Nanobody design against a DUF1871 family protein

Target, a DUF1871 family protein from Bacillaceae: MEKGAIYTHFPQGCVLIAYKEEINMERSANNVVTKHVNNWDPELLLEMGAPDDEYEFEIERITKEISRCQDEIEVAEVIKDIFDDSFGRDFPLEECLEIAKKIWVNLHN

Starting nanobody, numbered sequentially along the chain: QVQLQESGGGLVQAGGSLRLSCAASGSTVSDYAMDWDRQAPGKQRELVATILRGGRTYYADSVKGRFTISRDNAKNTVYLQMNSLKPEDTAVYYCNARDFLSSRNVYNYWGQGTQVTVSS

Computed backbone of the complex, before any changes:
Amino acid sequence: MEKGAIYTHFPQGCVLIAYKEEINMERSANNVVTKHVNNWDPELLLEMGAPDDEYEFEIERITKEISRCQDEIEVAEVIKDIFDDSFGRDFPLEECLEIAKKIWVNLHN
Amino acid sequence: QVQLQESGGGLVQAGGSLRLSCAASGSTVSDYAMDWDRQAPGKQRELVATILRGGRTYYADSVKGRFTISRDNAKNTVYLQMNSLKPEDTAVYYCNARDFLSSRNVYNYWGQGTQVTVSS
């Protein structure tokens, strides 16, 4: 298999295509989560002048879990669990739900 | 580098007011984002209010309209004016200075806390 190539041969081509589709879906979800987490900026880090990748650890964790979420409420719970853990603070579920709704709509539009 | 000492906590009846002070030494408060956090028994710590280096302020929804954070640079002190206090405001209140220049390795400088107890 050549680097960056997609082969359509049986059955290795089918496996490779599925693997690439999985990577592309994760990248797209990561972009959506990044947009809405950075706009939310609940620790005011970006407002204080931090670079745009300041929340990348939380964003990666959210992105890995989001494919298993069945609705925006589960997305909100994932966001809350990860941010509570990362910052040692209580992030209200209602606030996380506002962000989760935006993410959910963008992923399932 | 910066040392923080909270004061002004105590026992107060519901509907009452308190002003907390956070006196700083070793550095100037205006060089930091300054937070008030609180932690009630058996609960996680929550952010209450923030004043940024430029003076912009932020509040938790639970305290908006009742609490005011302010800074007196001449006294090197940050205040939390707490009005219309409720029993659910009962907690240890902590002052925190966040080092803006170390955002990827955020340094937090915490005070030791001051107890606020609101009786019904």
């Amino acid at each position: 298999m050549e680097k960056g190539a997609i082969y359509t041969h049986f059955p290795q081509g089918c496996v490779l295509i599925a693997y690439k589709e999985e990577i592309n879906m994760e990248r797209s979800a990561n972009n959506v989560v990044t947009k809405h987490v950075n706009n939310w900026d609940p620790e005011l880090l970006l407002e204080m002048g931090a670079p745009d990748d300041e929340y990348e650890f939380e964003i990666e964790r959210i992105t890995k879990e989001i494919s298993r979420c069945q609705d925006e409420i589960e997305v909100a719970e994932v966001i809350k669990d990860i941010f509570d853990d990362s910052f040692g603070r209580d992030f209200p579920l209602e606030e996380c739900l506002e962000i989760a709704k935006k993410i959910w709509v963008n992923l399932h539009n | 580098q910066v040392q923080l000492q909270e004061s002004g906590g105590g026992l107060v009846q519901a509907g009452g007011s308190l002003r907390l002070s956070c006196a700083a030494s070793g550095s100037t408060v205006s060089d930091y984002a300054m937070d008030w956090d609180r932690q009630a028994p058996g609960k996680q710590r929550e952010l209450v209010a923030t004043i940024l280096r430029g003076g912009r302020t932020y509040y938790a929804d639970s305290v908006k309209g009742r609490f005011t954070i302010s800074r007196d640079n001449a006294k090197n002190t940050v205040y939390l004016q707490m009005n219309s206090l409720k029993p659910e405001d009962t907690a240890v209140y902590y002052c925190n200075a966040r080092d803006f220049l170390s955002s990827r390795n955020v340094y937090n400088y915490w005070g030791q806390g001051t107890q606020v107890t609101v009786s019904s």

All structures and binding effects here are inferred by computation, not observed in experiments.

1. Q: With Y58H in the binder's CDR2, is predicted binding stronger or weaker than for the starting design? A: Stronger. Y58 rests against the target's L44 and E47. Histidine keeps the contact with L44 and forms a hydrogen bond to E47. Its shorter ring probably places a donor where the glutamate can use it, something the tyrosine does not achieve. This variant becomes the incumbent, the design to beat.

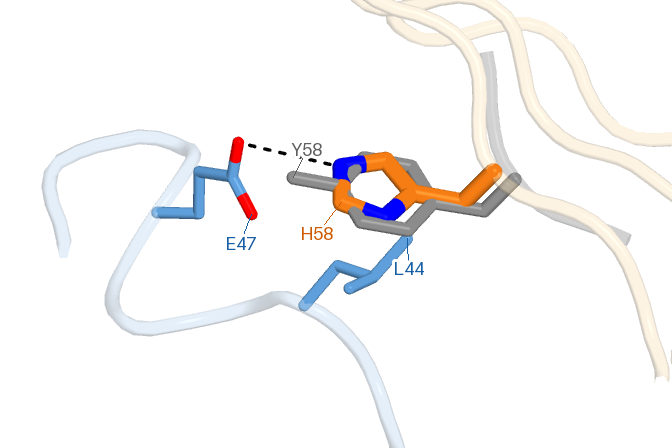
Y58H beside target L44 and E47, with the old side chain gray, the new one orange and target residues blue. Each close-up shows one of several predicted models, with close polar atoms joined by dashes; only those that persist from model to model count as bonds in the text.

2. Q: Is D35N, in CDR1, a predicted upgrade over the incumbent? A: No, it's a downgrade. The binder's D35 forms a salt bridge with R89 in a target loop, whereas asparagine only grazes that arginine. The two side chains are similar in shape, so the missing negative charge is the likely cause. A new salt bridge between binder R98 and target E43 does not make up the difference, and D35 stays.

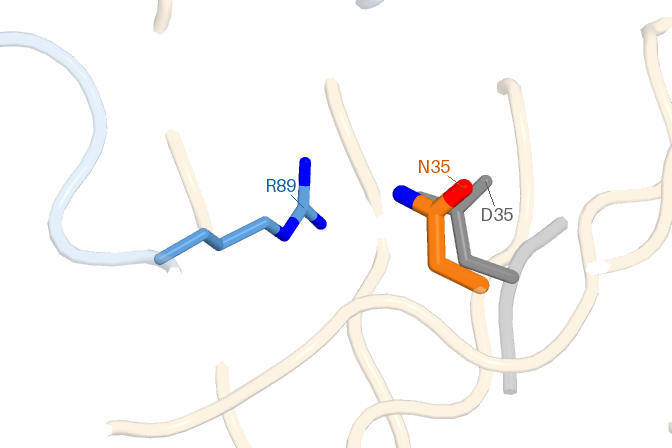
D35N beside target R89.

3. Q: Is the variant with F100W and S103V, both in CDR3, expected to bind worse than the incumbent? A: No, better. F100 lies against the target's M48, G49 and A50, while the larger tryptophan covers A50 and P51. Position 103 trades serine's contact with target P51 for valine's with L45. The binder's R104 also shifts, leaving target D53 and E56 to form a salt bridge with E58 and lean on F87. More nonpolar surface against nonpolar target residues may help, but neither change can be credited alone. Both are carried forward.

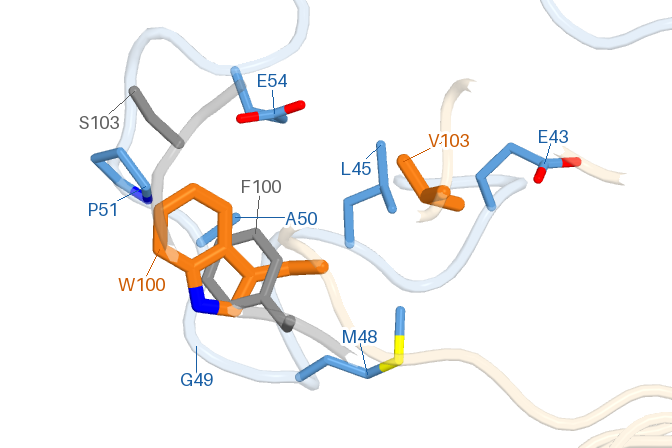
F100W and S103V among target residues including L45, M48, A50 and P51.

4. Q: Do the CDR3 changes D99E and V103D make predicted binding stronger or weaker? A: Much weaker. Position 99 only brushes the target's M48 with either acid. V103 sits against target L45, but aspartate finds no lasting partner, although binder V106 now reaches L45. Binder L52 also loses target M48, and R104 loses its hydrogen bond to the backbone of target E54. An added negative charge plausibly fits poorly near this acidic stretch, though D99E may share the blame. The incumbent stands.

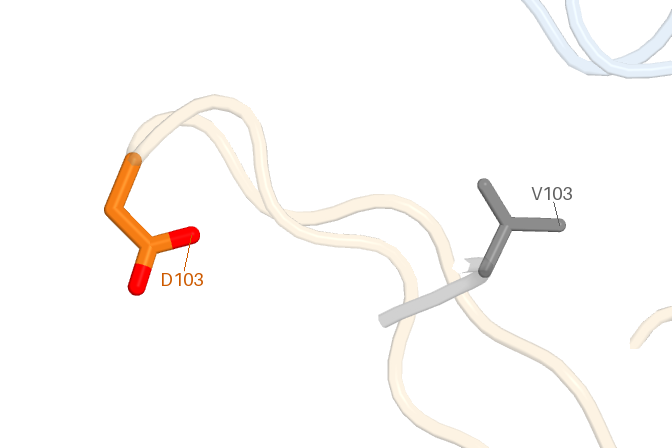
V103D, with the old binder laid onto the new pose and no target residue near enough to draw.

5. Q: Do A33Y in CDR1 and H58K in CDR2 upgrade the incumbent's predicted binding? A: No, they are a large downgrade. Like alanine, Y33 contacts the target's M48, and it adds hydrogen bonds to the backbone of E47 and M48. K58 keeps target L44 but loses histidine's contact and hydrogen bond with E47, despite carrying a complementary charge. Binder L52 also parts from M48. Crowding at 33, the lost bond at 58, or both could be responsible, and neither change is kept.

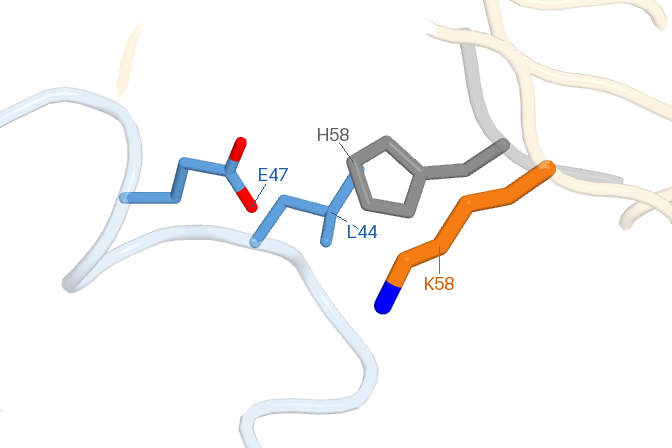
H58K beside target L44 and E47.

6. Q: Is the variant with Y107E, in CDR3, predicted to bind worse than the incumbent? A: No, it's better. Neither tyrosine nor glutamate holds a steady contact with the target, and no contact elsewhere is gained or lost, so the interface does not explain the improvement. An indirect effect on the shape of CDR3 is possible, but that is a guess. Y107E joins the incumbent.

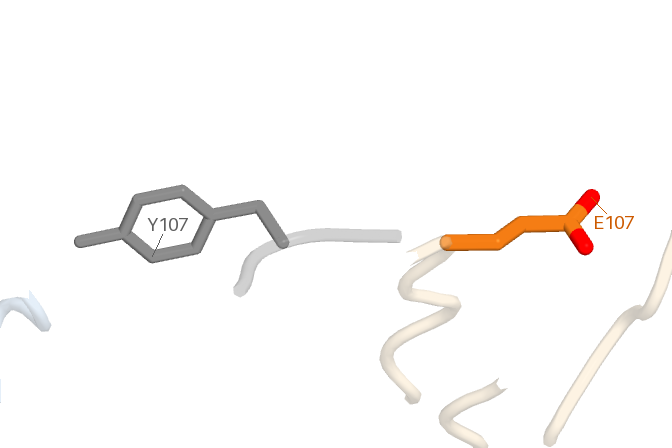
Y107E, with the old binder laid onto the new pose and no target residue within drawing range.

7. Q: Stronger or weaker: which describes modelled binding after T50M and R53W in CDR2? A: Weaker, by a wide margin. Methionine contacts the target's L44, as threonine does. R53 has no stable target partner, while tryptophan reaches M48, and the binder's R98 loses its own contact with that methionine. The added nonpolar bulk may disturb an existing fit around L44 and M48, although the effects of the two changes cannot be separated. Both are dropped.

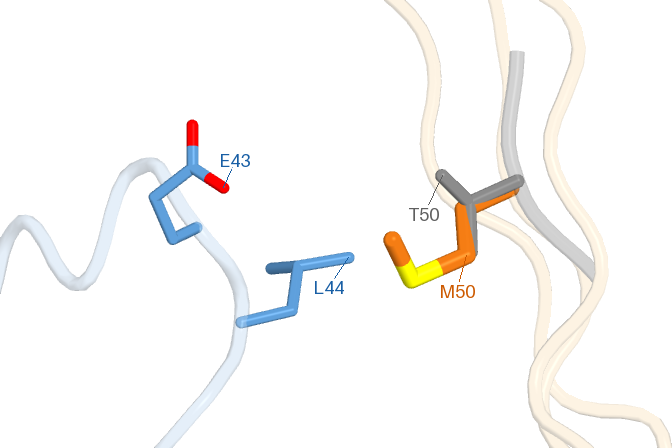
T50M beside target E43 and L44.

8. Q: Is the pairing of A33I in CDR1 with R56K in CDR2 an expected upgrade? A: No, it's a steep downgrade. The changed positions keep their partners: I33 contacts the target's M48, and K56 preserves the packing and salt bridge with E47. The losses come elsewhere, as binder H58 gives up its hydrogen bond to target E47, R98 leaves M48 and W100 leaves P51. A branched side chain at 33 may nudge the surfaces apart, or lysine may hold E47 differently from arginine. The incumbent keeps A33 and R56.

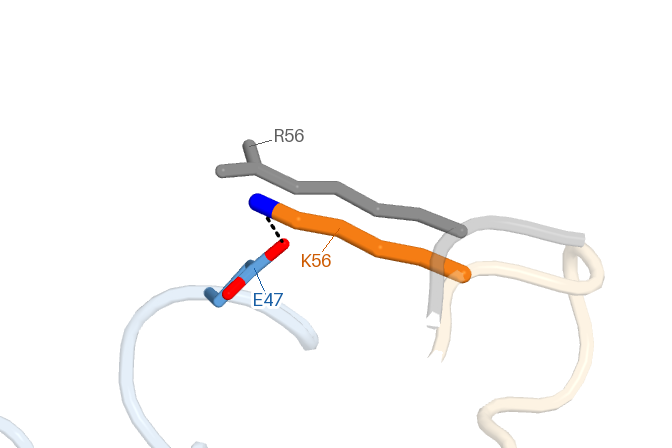
R56K beside target E47.

9. Q: Does S102A, in CDR3, leave computed binding worse than the incumbent's? A: Yes, worse. Serine makes only a glancing contact with the target's E54, and alanine makes no steady one. Over in CDR2, binder R56 stops packing against target E47. Removing the hydroxyl might alter how the loop sits in this sequence, but such small contact differences explain little. This variant is set aside.

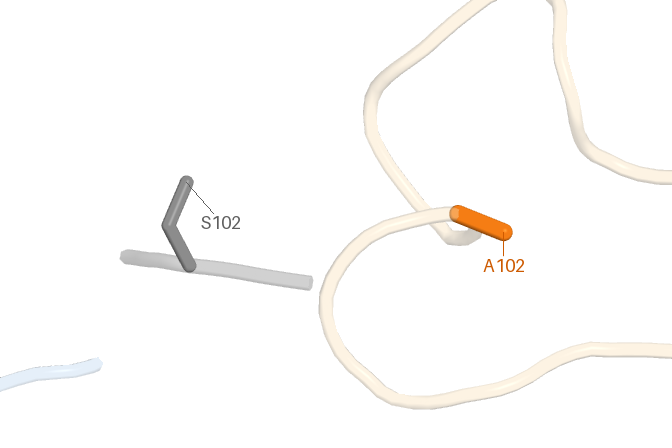
S102A, with the old binder laid onto the new pose and no target residue close enough to show.

10. Q: With W100F and R104L in CDR3, is binding predicted to be stronger or weaker? A: Far weaker. In the incumbent, W100 lies against the target's A50, P51 and E54 and hydrogen-bonds to E54. R104 has a backbone hydrogen bond with E54, rests on F57 and forms a salt bridge with E58. The variant docks differently, with F100 against target D53 and L104 just skimming G4, A5 and R27. Both replacements remove polar groups, which probably loosens the hold on this acidic helix. Neither is adopted.

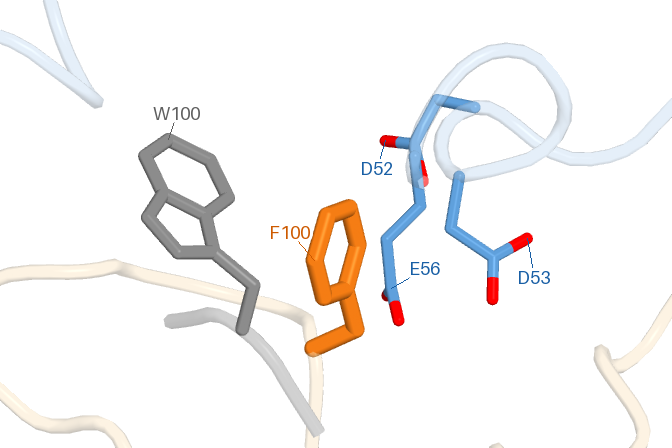
W100F near target D52, D53 and E56, with the old binder laid onto the new pose.

11. Q: Is R104L on its own a predicted upgrade over the incumbent? A: No, it's a major downgrade. Even with W100 present, the binder adopts a different pose. The contacts from position 104 to the target's E54, F57 and E58 vanish, and leucine merely brushes R27 and N31. This change is enough to upset the interface, probably because arginine offers both a long stem to lie on F57 and a positive tip for E58. R104 stays.

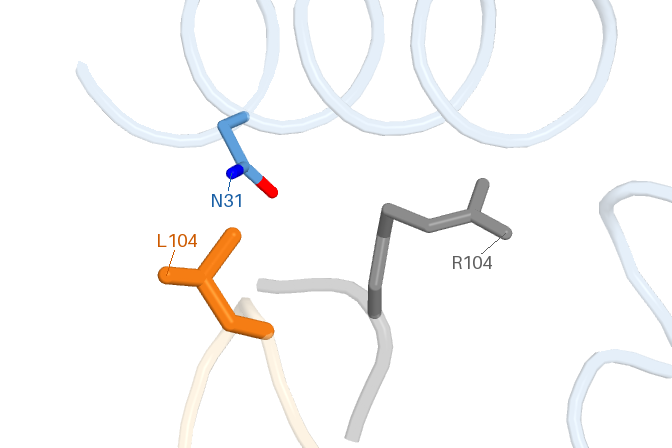
R104L near target N31, with the old binder laid onto the new pose.

12. Q: Is the variant with T50Y and R56H, both in CDR2, expected to bind worse than the incumbent? A: Yes, much worse. No reliable pose emerges, so its contacts cannot be read. In the incumbent, T50 sits against the target's L44 and R56 forms a salt bridge with E47. Tyrosine may be too large for the first role, and the shorter, mostly neutral histidine may be unable to fill the second. These are inferences from the incumbent, which remains in place.

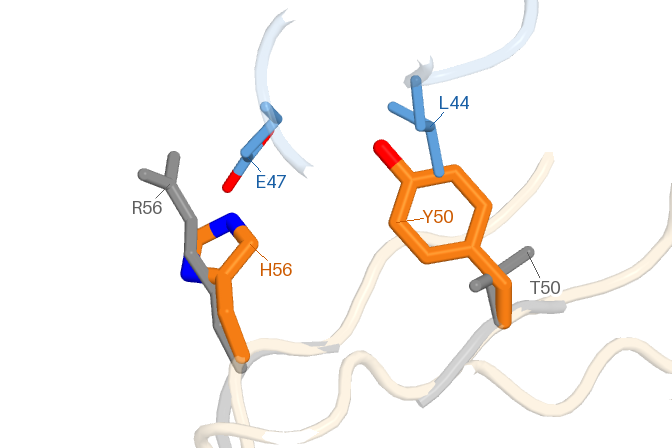
T50Y and R56H near target L44 and E47, with the variant laid onto the earlier design's pose.

13. Q: Does combining D99Y and S102A in CDR3 give stronger or weaker predicted binding? A: Stronger. Position 99 still only grazes the target's M48, and position 102 only grazes E54. Binder V103 gains contact with E54, while framework D61 comes near the like-charged target E95. Since S102A alone is a setback, the gain seems to need D99Y, either by itself or with the alanine. Shedding an acid near an acidic surface might help, but the contacts give no clear reason. Both changes enter the incumbent.

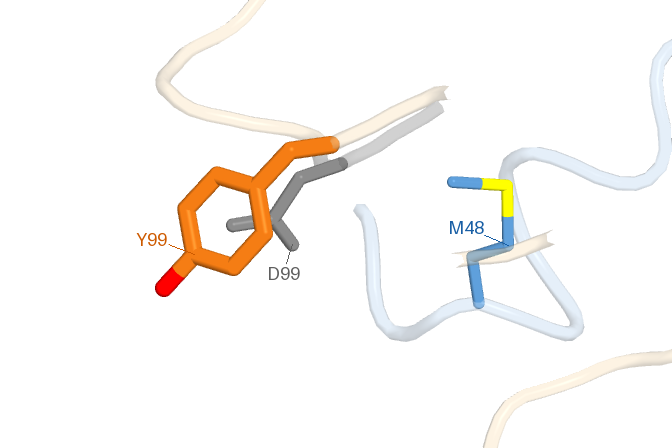
D99Y beside target M48.

14. Q: Does L52P, in CDR2, count as an upgrade in modelled binding? A: No, it's a large downgrade. Proline contacts the target's E47 just as leucine does, so the contacts do not account for the drop. Proline restricts the backbone and lacks an amide hydrogen, which could strain the loop that presents binder R56 and H58 to E47. L52 is retained.

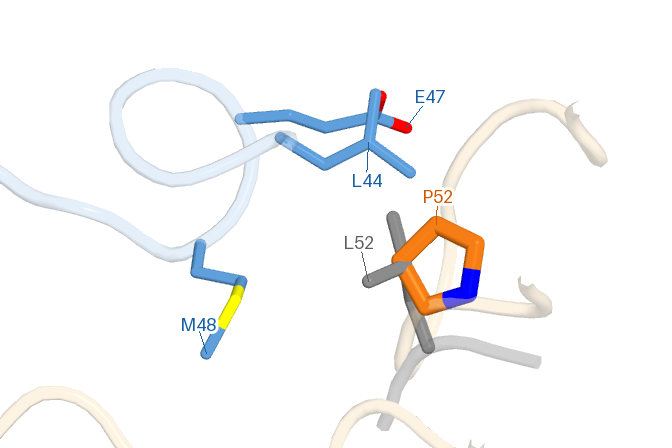
L52P beside target L44, E47 and M48.

15. Q: Is the variant with H58Y in CDR2 and R104L in CDR3 predicted to bind worse? A: Yes, far worse. The prediction settles on no trustworthy pose. The changes remove the histidine that hydrogen-bonds to target E47 and the arginine that engages target E54, F57 and E58. Both losses probably matter: tyrosine trails histidine at 58 in the first variant, and R104L is damaging by itself. The incumbent is unchanged.

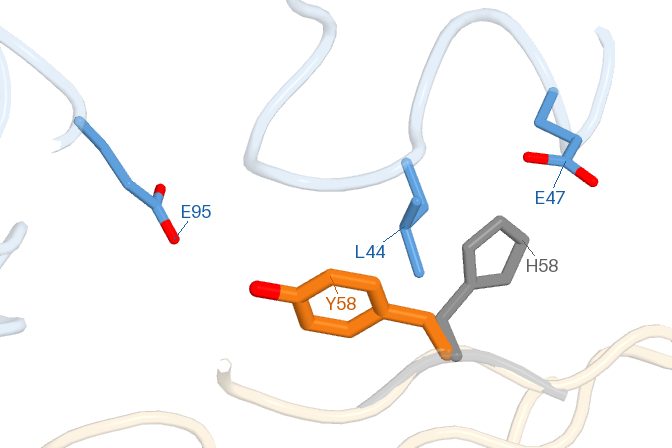
H58Y near target L44, E47 and E95, with the variant laid onto the earlier design's pose.

16. Q: After D35S in CDR1 and V103A in CDR3, is expected binding stronger or weaker? A: Weaker. Serine loses the salt bridge to the target's R89, and binder Q44 loses contact with neighboring G88. V103 now rests on target P51 and E54, whereas alanine scarcely reaches E54, though binder W100 gains packing there. The result fits the cost of removing D35's charge seen with D35N, but the smaller side chain at 103 may contribute too. Neither change is kept.

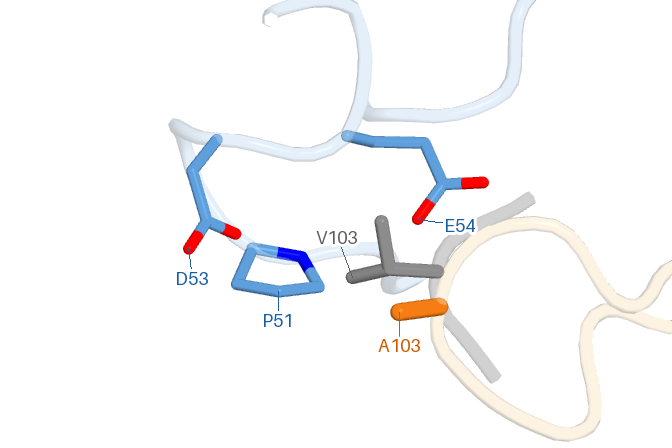
V103A beside target P51, D53 and E54.

The best design overall is variant 13, which carries Y58H, D99Y, F100W, S102A, S103V and Y107E. Its interface is modelled with confidence, and its predicted binding is far better than that of the start.

Final sequence: QVQLQESGGGLVQAGGSLRLSCAASGSTVSDYAMDWDRQAPGKQRELVATILRGGRTHYADSVKGRFTISRDNAKNTVYLQMNSLKPEDTAVYYCNARYWLAVRNVENYWGQGTQVTVSS

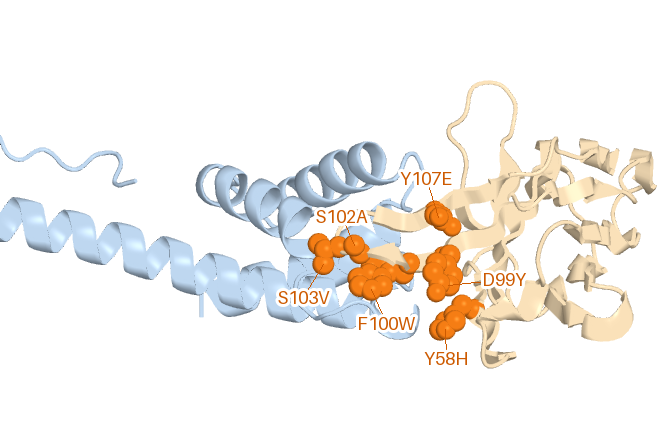
The whole final complex, with the target pale blue, the binder pale orange and side chains that differ from the start as orange spheres.

What does this target want from a binder? At its R89, the predictions favor negative charge, supplied by binder D35 and framework D37, with framework Q44, R45 and L47 resting along the same target loop. Around the target's L44, E47 and M48, they favor compact residues at binder positions 33 and 50, leucine at 52, arginine at 56 for a salt bridge and histidine at 58 for a hydrogen bond. Binder R98 adds a salt bridge to target E43.

In the rest of CDR3, the predictions favor tryptophan at 100 and valine at 103 over the target's A50, P51 and E54, and especially arginine at 104 against F57 and E58. They also favor E107, and Y99 together with A102, although direct contacts do not explain those gains.

The single changes they disfavor are neutralizing D35, putting proline at 52, replacing R104 with leucine and making S102A alone. Bulk at 33, 50 or 53, replacements for R56, and aspartate or alanine at 103 also look unpromising, but that evidence comes only from paired changes.